# Fitting a helical minibinder to salicylate hydroxylase

This site on a Burkholderiales salicylate hydroxylase poses a problem of mixed chemistry. Hydrophobic side chains lie beside charged ones along a helical stretch, while nearby loops offer both greasy patches and polar backbone. A binder has to cover the nonpolar surface without cutting polar groups off from water and leaving them unpaired.

Target sequence: MSIPTELRFEIDDLYTAYAHTLDEAKYQEWPEYFMDDALYRIVPRENHVRGLPIATMHCESKGMIQDRAYAVEELNMVQPRVLRHFISGLRIESAEGGRIKSGANFLVVQTLFERMTEIVMAGRYVDEIVRKDGRLLFQSRLCVYDSSLIPTSLVAPV

Starting binder sequence: SRTEKAIRMVLDMFRKELAALEYLVKEFRSKLTEEELEIAEERIRQLEELISQAEEMLDNGEDPDDIREVMRRIPNILYDLRELMKRVVGR

The predicted pose of the binder on its target:
Amino acid sequence: MSIPTELRFEIDDLYTAYAHTLDEAKYQEWPEYFMDDALYRIVPRENHVRGLPIATMHCESKGMIQDRAYAVEELNMVQPRVLRHFISGLRIESAEGGRIKSGANFLVVQTLFERMTEIVMAGRYVDEIVRKDGRLLFQSRLCVYDSSLIPTSLVAPV
Amino acid sequence: SRTEKAIRMVLDMFRKELAALEYLVKEFRSKLTEEELEIAEERIRQLEELISQAEEMLDNGEDPDDIREVMRRIPNILYDLRELMKRVVGR
Repeated sequence: MSIPTELRFEIDDLYTAYAHTLDEAKYQEWPEYFMDDALYRIVPRENHVRGLPIATMHCESKGMIQDRAYAVEELNMVQPRVLRHFISGLRIESAEGGRIKSGANFLVVQTLFERMTEIVMAGRYVDEIVRKDGRLLFQSRLCVYDSSLIPTSLVAPV
Repeated sequence: SRTEKAIRMVLDMFRKELAALEYLVKEFRSKLTEEELEIAEERIRQLEELISQAEEMLDNGEDPDDIREVMRRIPNILYDLRELMKRVVGR
């Protein structure tokens, strides 16, 4: 019935490790958090209501996630910056049939060279996690960010 | 190639961001000063030229390093236009 305490710590560790990997710009390691057939999506909360041309990210496999990581690393099309994830409010909704449904709030800030720290994105993760070879991996990660009228550049993943 | 696929992916993202910024300039036109409008339109024109050039080079199979060089300024121009529109929208 209840979620085992040990499982809760494992999921928290997954969220923490994921965020640290991205904050350290270790984009070659980012795809290793995902199952081979994983879904990774970033969607604005208001996108479908307003029909605005808002950038989204959509990966339908680990291969596509790897392609995105390669683009970020290889093309160097992002202004120099330091990213910082703040994750809170971990909720584990179920852990049945070998699938974990979980989520958390996220806040990502950036500090561009010689500029003040600013908010990049705030939203929540909506996740499905499975265990493979003793390790927790994302089967699906949906990043739902709170919408704004000003587009957010989504070169790097969140 | 993998590099060409990555370039296409990034150019598509630049196009989406440009389209969103063009929409904002139109929607908030009454809040822009004439000077701000001239700046915004100049940045939009620069972005269209650079993105279109890179897309054509990619379609023609040109050297990815040459395509990257054309693309090099796009992120800064997008950033500047976005910052302008943040100020306009926030008035």

The 91-residue binder meets the target through helices 1 and 3. Every structure and effect here comes from computing and comparing predicted complexes, not from measurement. Each variant makes one or two swaps in the incumbent, the best design up to that point.

## 1. Positions 2 and 85

This variant has lysine in place of Arg2 and glutamate in place of Met85. Arg2, in helix 1, rests on target Tyr70, while Met85, in helix 3, grazes target Ile150.

Our calculations indicate that the pair disfavors complex formation, so it is dropped. Lys2 keeps the tyrosine contact and Glu85 presses against Ile150, but helix 1 loses contacts with target Leu149 and Pro151. A carboxylate beside a hydrophobic residue may be costly, though neither swap is tested alone.

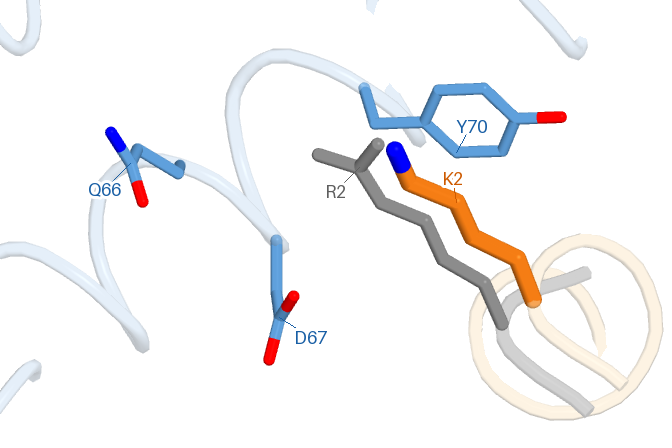
Lysine (orange) in place of Arg2 (gray), with target Gln66, Asp67 and Tyr70 in blue. Here and below, any dashes link polar atoms that lie close in one sampled model; the text goes by what most predictions agree on, which may be fewer bonds.

## 2. Positions 3 and 82

Glutamate goes in place of Thr3, which hydrogen-bonds to target Tyr70, and histidine in place of Arg82, which leans on target Ile150 from helix 3.

The combination is a predicted loss for binding and is set aside. His82 bonds to the Ile150 backbone and touches target Thr152, whereas Glu3 only brushes the target. The missing bond to Tyr70 could contribute, but so could the histidine.

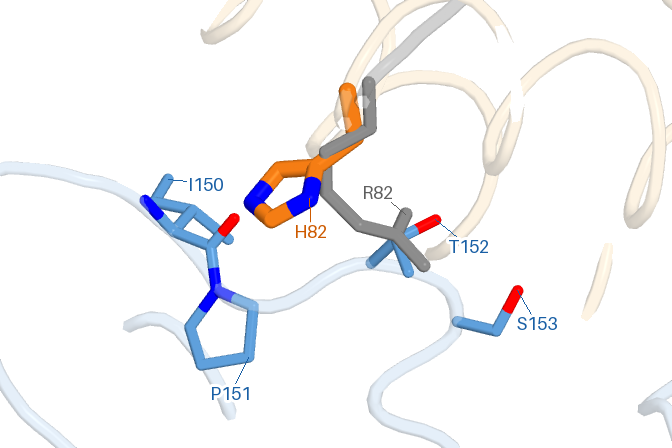
Histidine in place of Arg82, beside target Ile150 through Ser153.

## 3. Position 68

The swap is leucine in place of binder Arg68, a helix 3 residue that forms a salt bridge with target Glu74 and touches target Leu75.

Relative to the incumbent, leucine is predicted to disfavor complex formation, so arginine stays. The Leu75 contact survives but the salt bridge cannot, suggesting that charge pairing matters here.

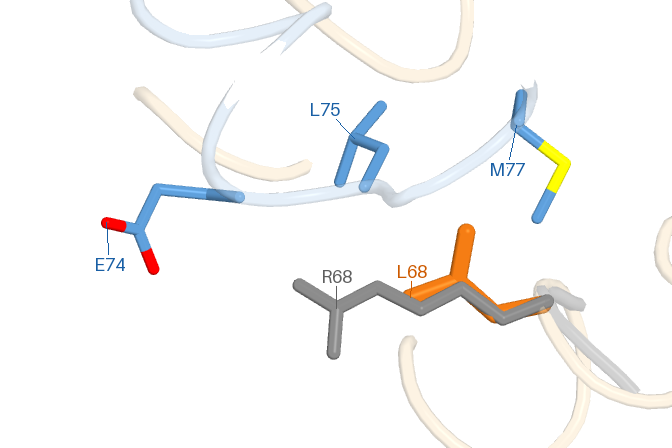
Leucine in place of binder Arg68, near target Glu74, Leu75 and Met77.

## 4. Position 19, leucine

Here helix 1 carries leucine in place of Ala19, which just reaches target Pro53.

The bottom line is poorer predicted binding, and the swap is discarded. Despite its length, Leu19 finds no lasting partner on the target, so it apparently adds hydrophobic bulk without enlarging the interface.

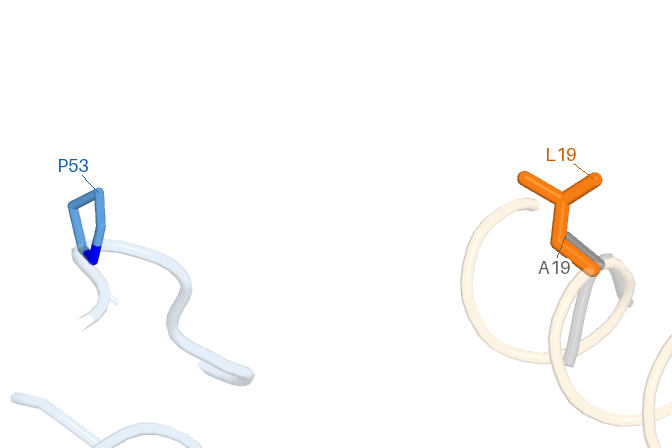
Leucine in place of Ala19, with target Pro53.

## 5. Position 19, isoleucine

This variant puts isoleucine in place of Ala19, at the same glancing contact with target Pro53.

The computed verdict is a loss, and alanine remains. Ile19 makes no stable target contact, and binder Phe28 leaves target Leu149. Taken with the leucine result, this hints that a small residue suits the position.

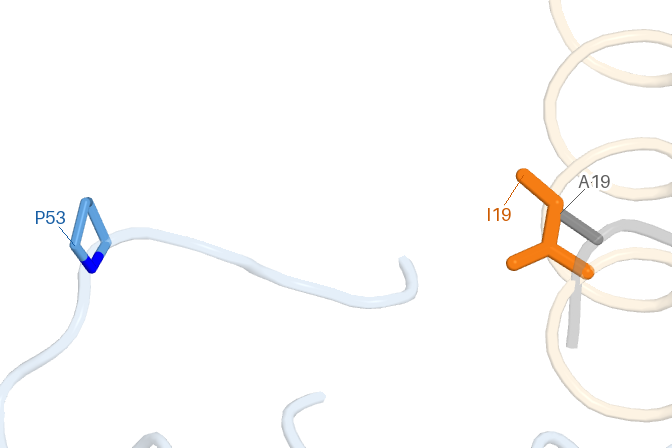
Isoleucine in place of Ala19, with target Pro53.

## 6. Positions 7 and 14

Helix 1 receives proline in place of Ile7 and tyrosine in place of Phe14. The old residues touch target Leu75 and Met77, respectively.

Our calculations indicate that the pair is neutral toward complex formation, and the incumbent stands. Pro7 meets target Glu74, Tyr14 meets Leu75, and binder Arg2 gains a hydrogen bond to target Gln66. Proline usually strains a helix, so the rearranged contacts may be offsetting a cost.

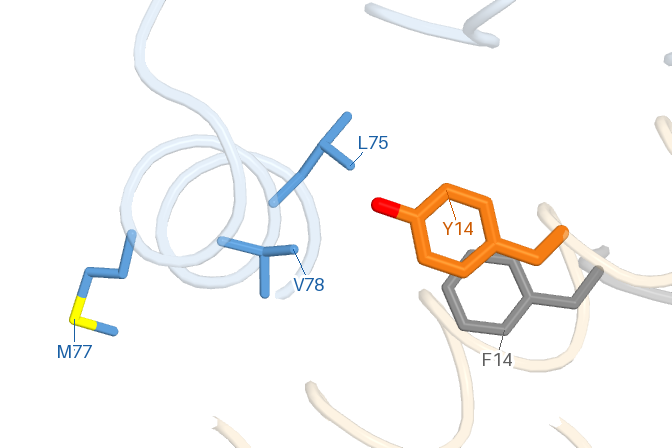
Tyrosine in place of Phe14, near target Leu75, Met77 and Val78.

## 7. Position 10, phenylalanine

Phenylalanine goes in place of Val10, which sits in helix 1 against target Leu75 and Met77.

The swap is a modelled loss for binding and is not kept. The ring retains both partners and also reaches target Ala71 and Val155. These extra contacts do not explain a loss, although the ring may be too bulky to seat comfortably.

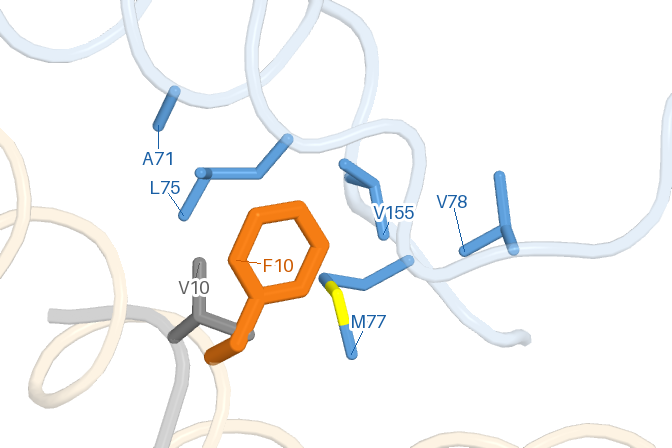
Phenylalanine in place of Val10, among target Ala71, Leu75, Met77 and Val155.

## 8. Position 2

This variant has histidine in place of Arg2, the residue lying against target Tyr70.

Relative to the incumbent, histidine is predicted to favor complex formation, and His2 is carried forward. It still touches Tyr70, while binder Leu21 and Phe28 lose their contacts with target Pro151 and Leu149. A compact ring may suit the tyrosine better than a flexible cation, but the contacts alone do not account for the gain.

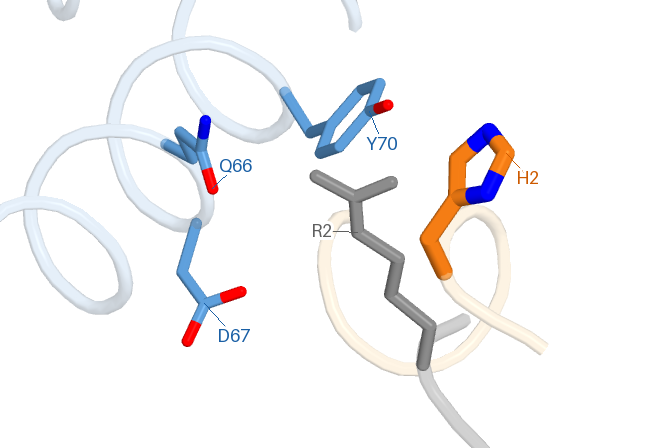
Histidine in place of Arg2, with target Gln66, Asp67 and Tyr70.

## 9. Position 86, proline

Late in helix 3, proline goes in place of Lys86, which lies along target Ile150.

On balance, predicted binding is about unchanged, so lysine stays. Pro86 has no persistent target contact and binder Arg82 lets go of Ile150, while binder Phe14 picks up target Leu154. The lysine's contact therefore seems dispensable.

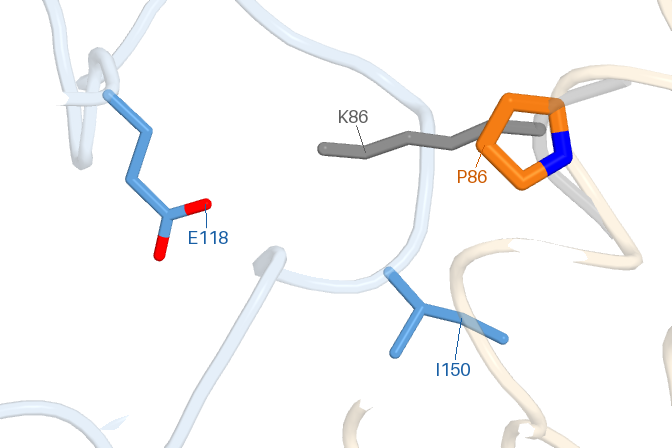
Proline in place of Lys86, with target Glu118 and Ile150.

## 10. Positions 20 and 79

The swaps are glutamate in place of Ala20, which touches target Pro151 from helix 1, and glutamine in place of Tyr79, which touches target Leu112 and Arg115 from helix 3.

The computed verdict is neutral, and neither is adopted. Both new residues keep those partners, and the glutamine adds a hydrogen bond to target Glu118. Binder Asp80 and Glu83 form salt bridges with Arg115. These polar pairings may only repay the cost of shedding water.

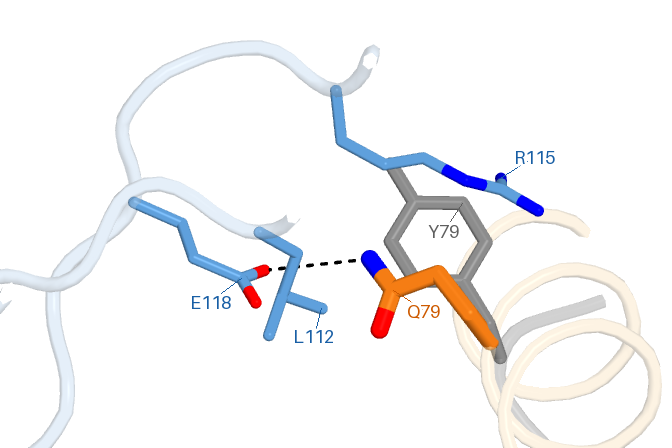
Glutamine in place of Tyr79, near target Leu112, Arg115 and Glu118.

## 11. Position 28

Tyrosine goes in place of Phe28, a helix 1 residue with no consistent target contact in the incumbent.

Our calculations indicate that the swap favors complex formation, and Tyr28 joins His2 in the incumbent. The tyrosine has no regular partner either, but binder Met13 and Glu17 gain hydrogen bonds to target Ser153 and Thr152, respectively, and binder Phe14 meets target Leu154. The benefit is probably indirect, perhaps through the seating of helix 1.

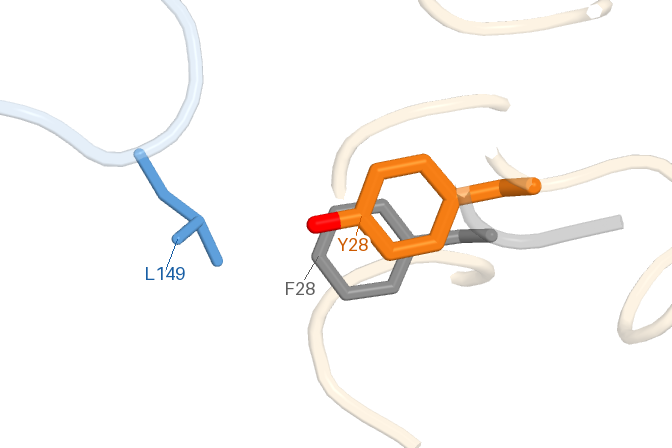
Tyrosine in place of Phe28, with target Leu149.

## 12. Positions 17 and 75

This variant has tyrosine in place of Glu17 and alanine in place of Pro75. From helix 1, Glu17 hydrogen-bonds to target Thr152 and Ser153 and touches Leu154. From helix 3, Pro75 rests on target Val78 and Gln79.

The pair is a predicted gain for binding, and both swaps are kept. Tyr17 lies against target Ile54, Pro151 and Leu154 and bonds to the Pro151 backbone. Ala75 retains Gln79, binder Arg72 bonds to the backbone of target Met77, and binder Arg82 pairs with target Glu118. Tyrosine plausibly suits these greasy loops, and alanine may relax helix 3, but their contributions cannot be separated.

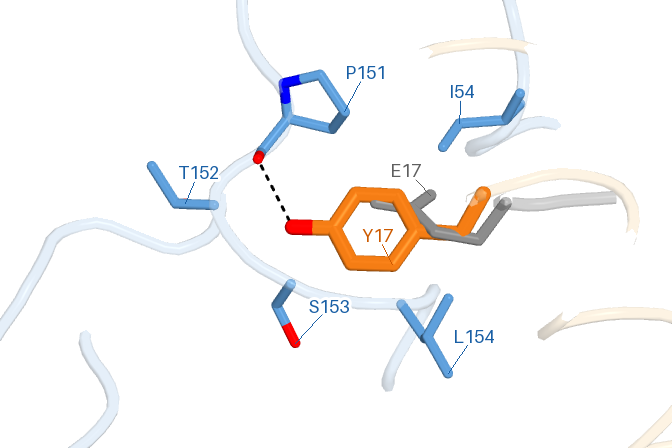
Tyrosine in place of Glu17, among target Ile54 and Pro151 through Leu154.

## 13. Positions 5 and 68

Phenylalanine goes in place of Lys5 and aspartate in place of binder Arg68. The old residues form salt bridges with target Asp67 and Glu74, from helices 1 and 3 respectively.

Relative to the incumbent, the pair is predicted to disfavor complex formation strongly and is rejected. No reliable bound arrangement emerges, so the new contacts are unknown. Removing both cations and bringing an acid toward Glu74 is a likely cause.

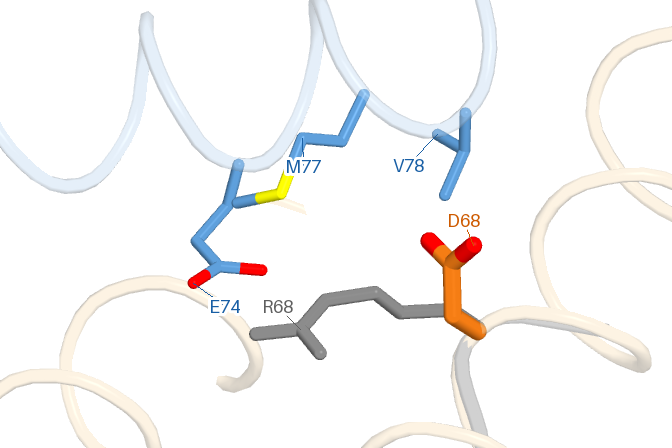
Aspartate in place of binder Arg68, overlaid on the incumbent's pose, with target Glu74, Met77 and Val78.

## 14. Position 10, lysine

The swap is lysine in place of Val10, now nestled among target Ala71, Glu74 and Leu75.

The bottom line is far poorer predicted binding, and valine stays. The variant cannot be placed on the target with any certainty. Even with Glu74 nearby, a long charged chain probably fits this largely nonpolar spot badly. The phenylalanine result likewise points to a size limit.

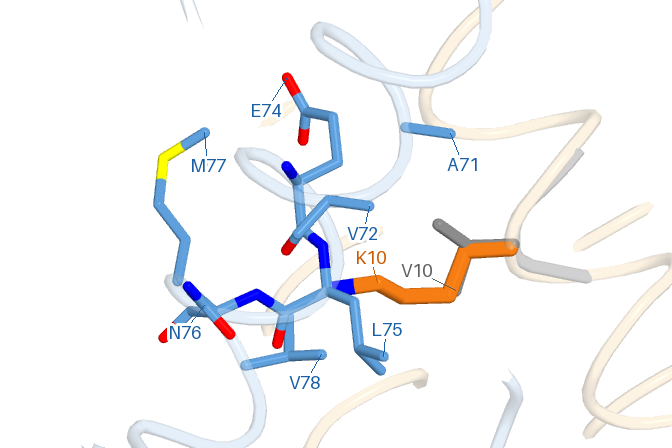
Lysine in place of Val10, overlaid on the incumbent's pose, near target Ala71, Glu74 and Leu75.

## 15. Positions 28 and 75

Here the binder has phenylalanine in place of Tyr28, which by now touches target Leu149, and leucine in place of Ala75, which touches target Gln79.

The computed verdict is a large loss, and both swaps are dropped. Phe28 keeps Leu149, and the new leucine spreads onto target Leu75 and Val78. However, binder Phe14 loses target Leu75, and binder Arg72 loses its bond to target Met77. The leucine may crowd its neighbors, while undoing the earlier gain at position 28 may also count.

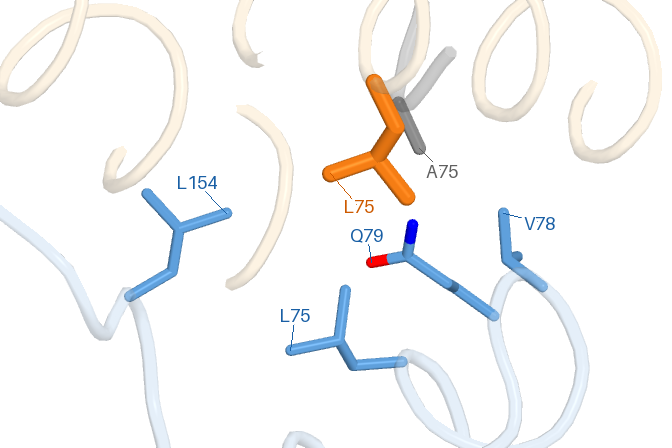
Leucine in place of binder Ala75, near target Leu75, Val78, Gln79 and Leu154.

## 16. Position 86, tyrosine

Tyrosine goes in place of Lys86, which still contacts target Ile150.

Our calculations indicate that this disfavors complex formation, so the incumbent holds. Tyr86 bonds to the Ile150 backbone and touches target Thr152. Meanwhile, binder Arg82 loses its bond to the Thr152 backbone, and binder Tyr17 and Val89 lose packing against target Pro151 and Ile150. The ring seems to displace more useful interactions than it supplies.

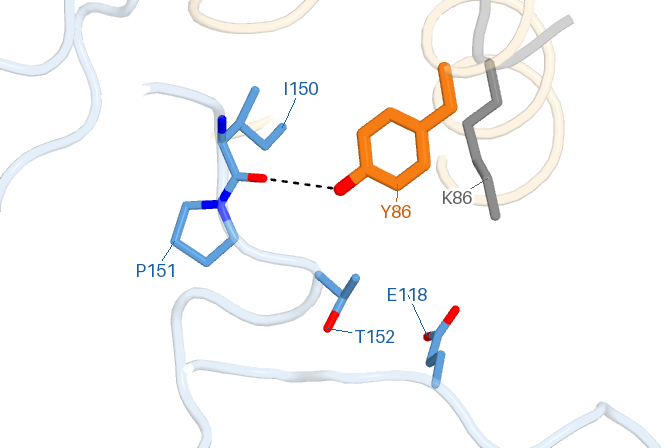
Tyrosine in place of Lys86, near target Glu118, Ile150, Pro151 and Thr152.

## 17. Position 6

This variant carries leucine in place of Ala6, whose methyl group faces target Tyr70 and Glu74 from helix 1.

The swap is a large predicted loss for binding and is discarded. Leu6 touches the same residues, but binder Lys5 and Met9 lose packing against target Asp67 and Arg68. The larger side chain may wedge the helix away from the target.

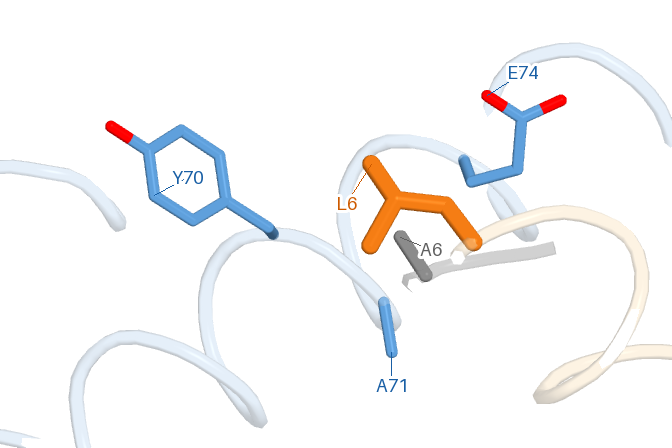
Leucine in place of Ala6, beside target Tyr70, Ala71 and Glu74.

## 18. Positions 14 and 85

Tyrosine goes in place of Phe14, which contacts target Leu75 and Leu154, and leucine in place of Met85, which skims target Ile150.

Relative to the incumbent, the pair seems to leave modelled complex formation unaffected, and it is not adopted. Tyr14 keeps Leu75 but not Leu154, while Leu85 remains peripheral. Both swaps are conservative, which may explain why they are tolerated together.

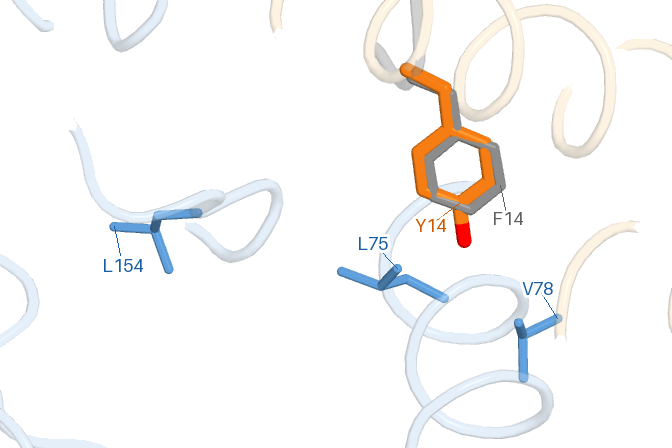
Tyrosine in place of Phe14, near target Leu75, Val78 and Leu154.

## What the predictions favor

The best design is variant 12, which differs from the start at His2, Tyr17, Tyr28 and Ala75. It is predicted to bind far better than the starting binder, with a confidently modelled interface.

Final binder sequence: SHTEKAIRMVLDMFRKYLAALEYLVKEYRSKLTEEELEIAEERIRQLEELISQAEEMLDNGEDPDDIREVMRRIANILYDLRELMKRVVGR

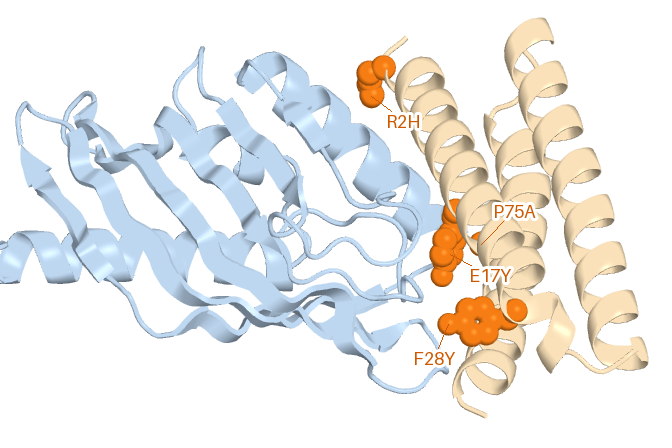
The final complex, with the target pale blue, the binder pale orange and side chains that differ from the start as orange spheres.

Against the target's helical stretch, the predictions favor histidine at binder position 2 and small nonpolar residues at 6 and 10. They also favor cations at binder positions 5 and 68, facing target Asp67 and Glu74, although only position 68 is tested alone.

Along the target's loops, the preferred design has tyrosine at binder position 28, an aromatic ring at 14, and Tyr17 together with Ala75. Binder Arg82 links target Glu118 with the loop around Thr152. Positions 20 and 79 appear more forgiving, at least when changed together.

The predictions argue against added bulk at binder positions 6, 10, 19 and probably 75, against lysine at 10 or tyrosine at 86, and against giving up the salt bridge at 68. Extra contacts alone are a poor guide, since this target is predicted to prefer side chains that fit without dislodging their neighbors.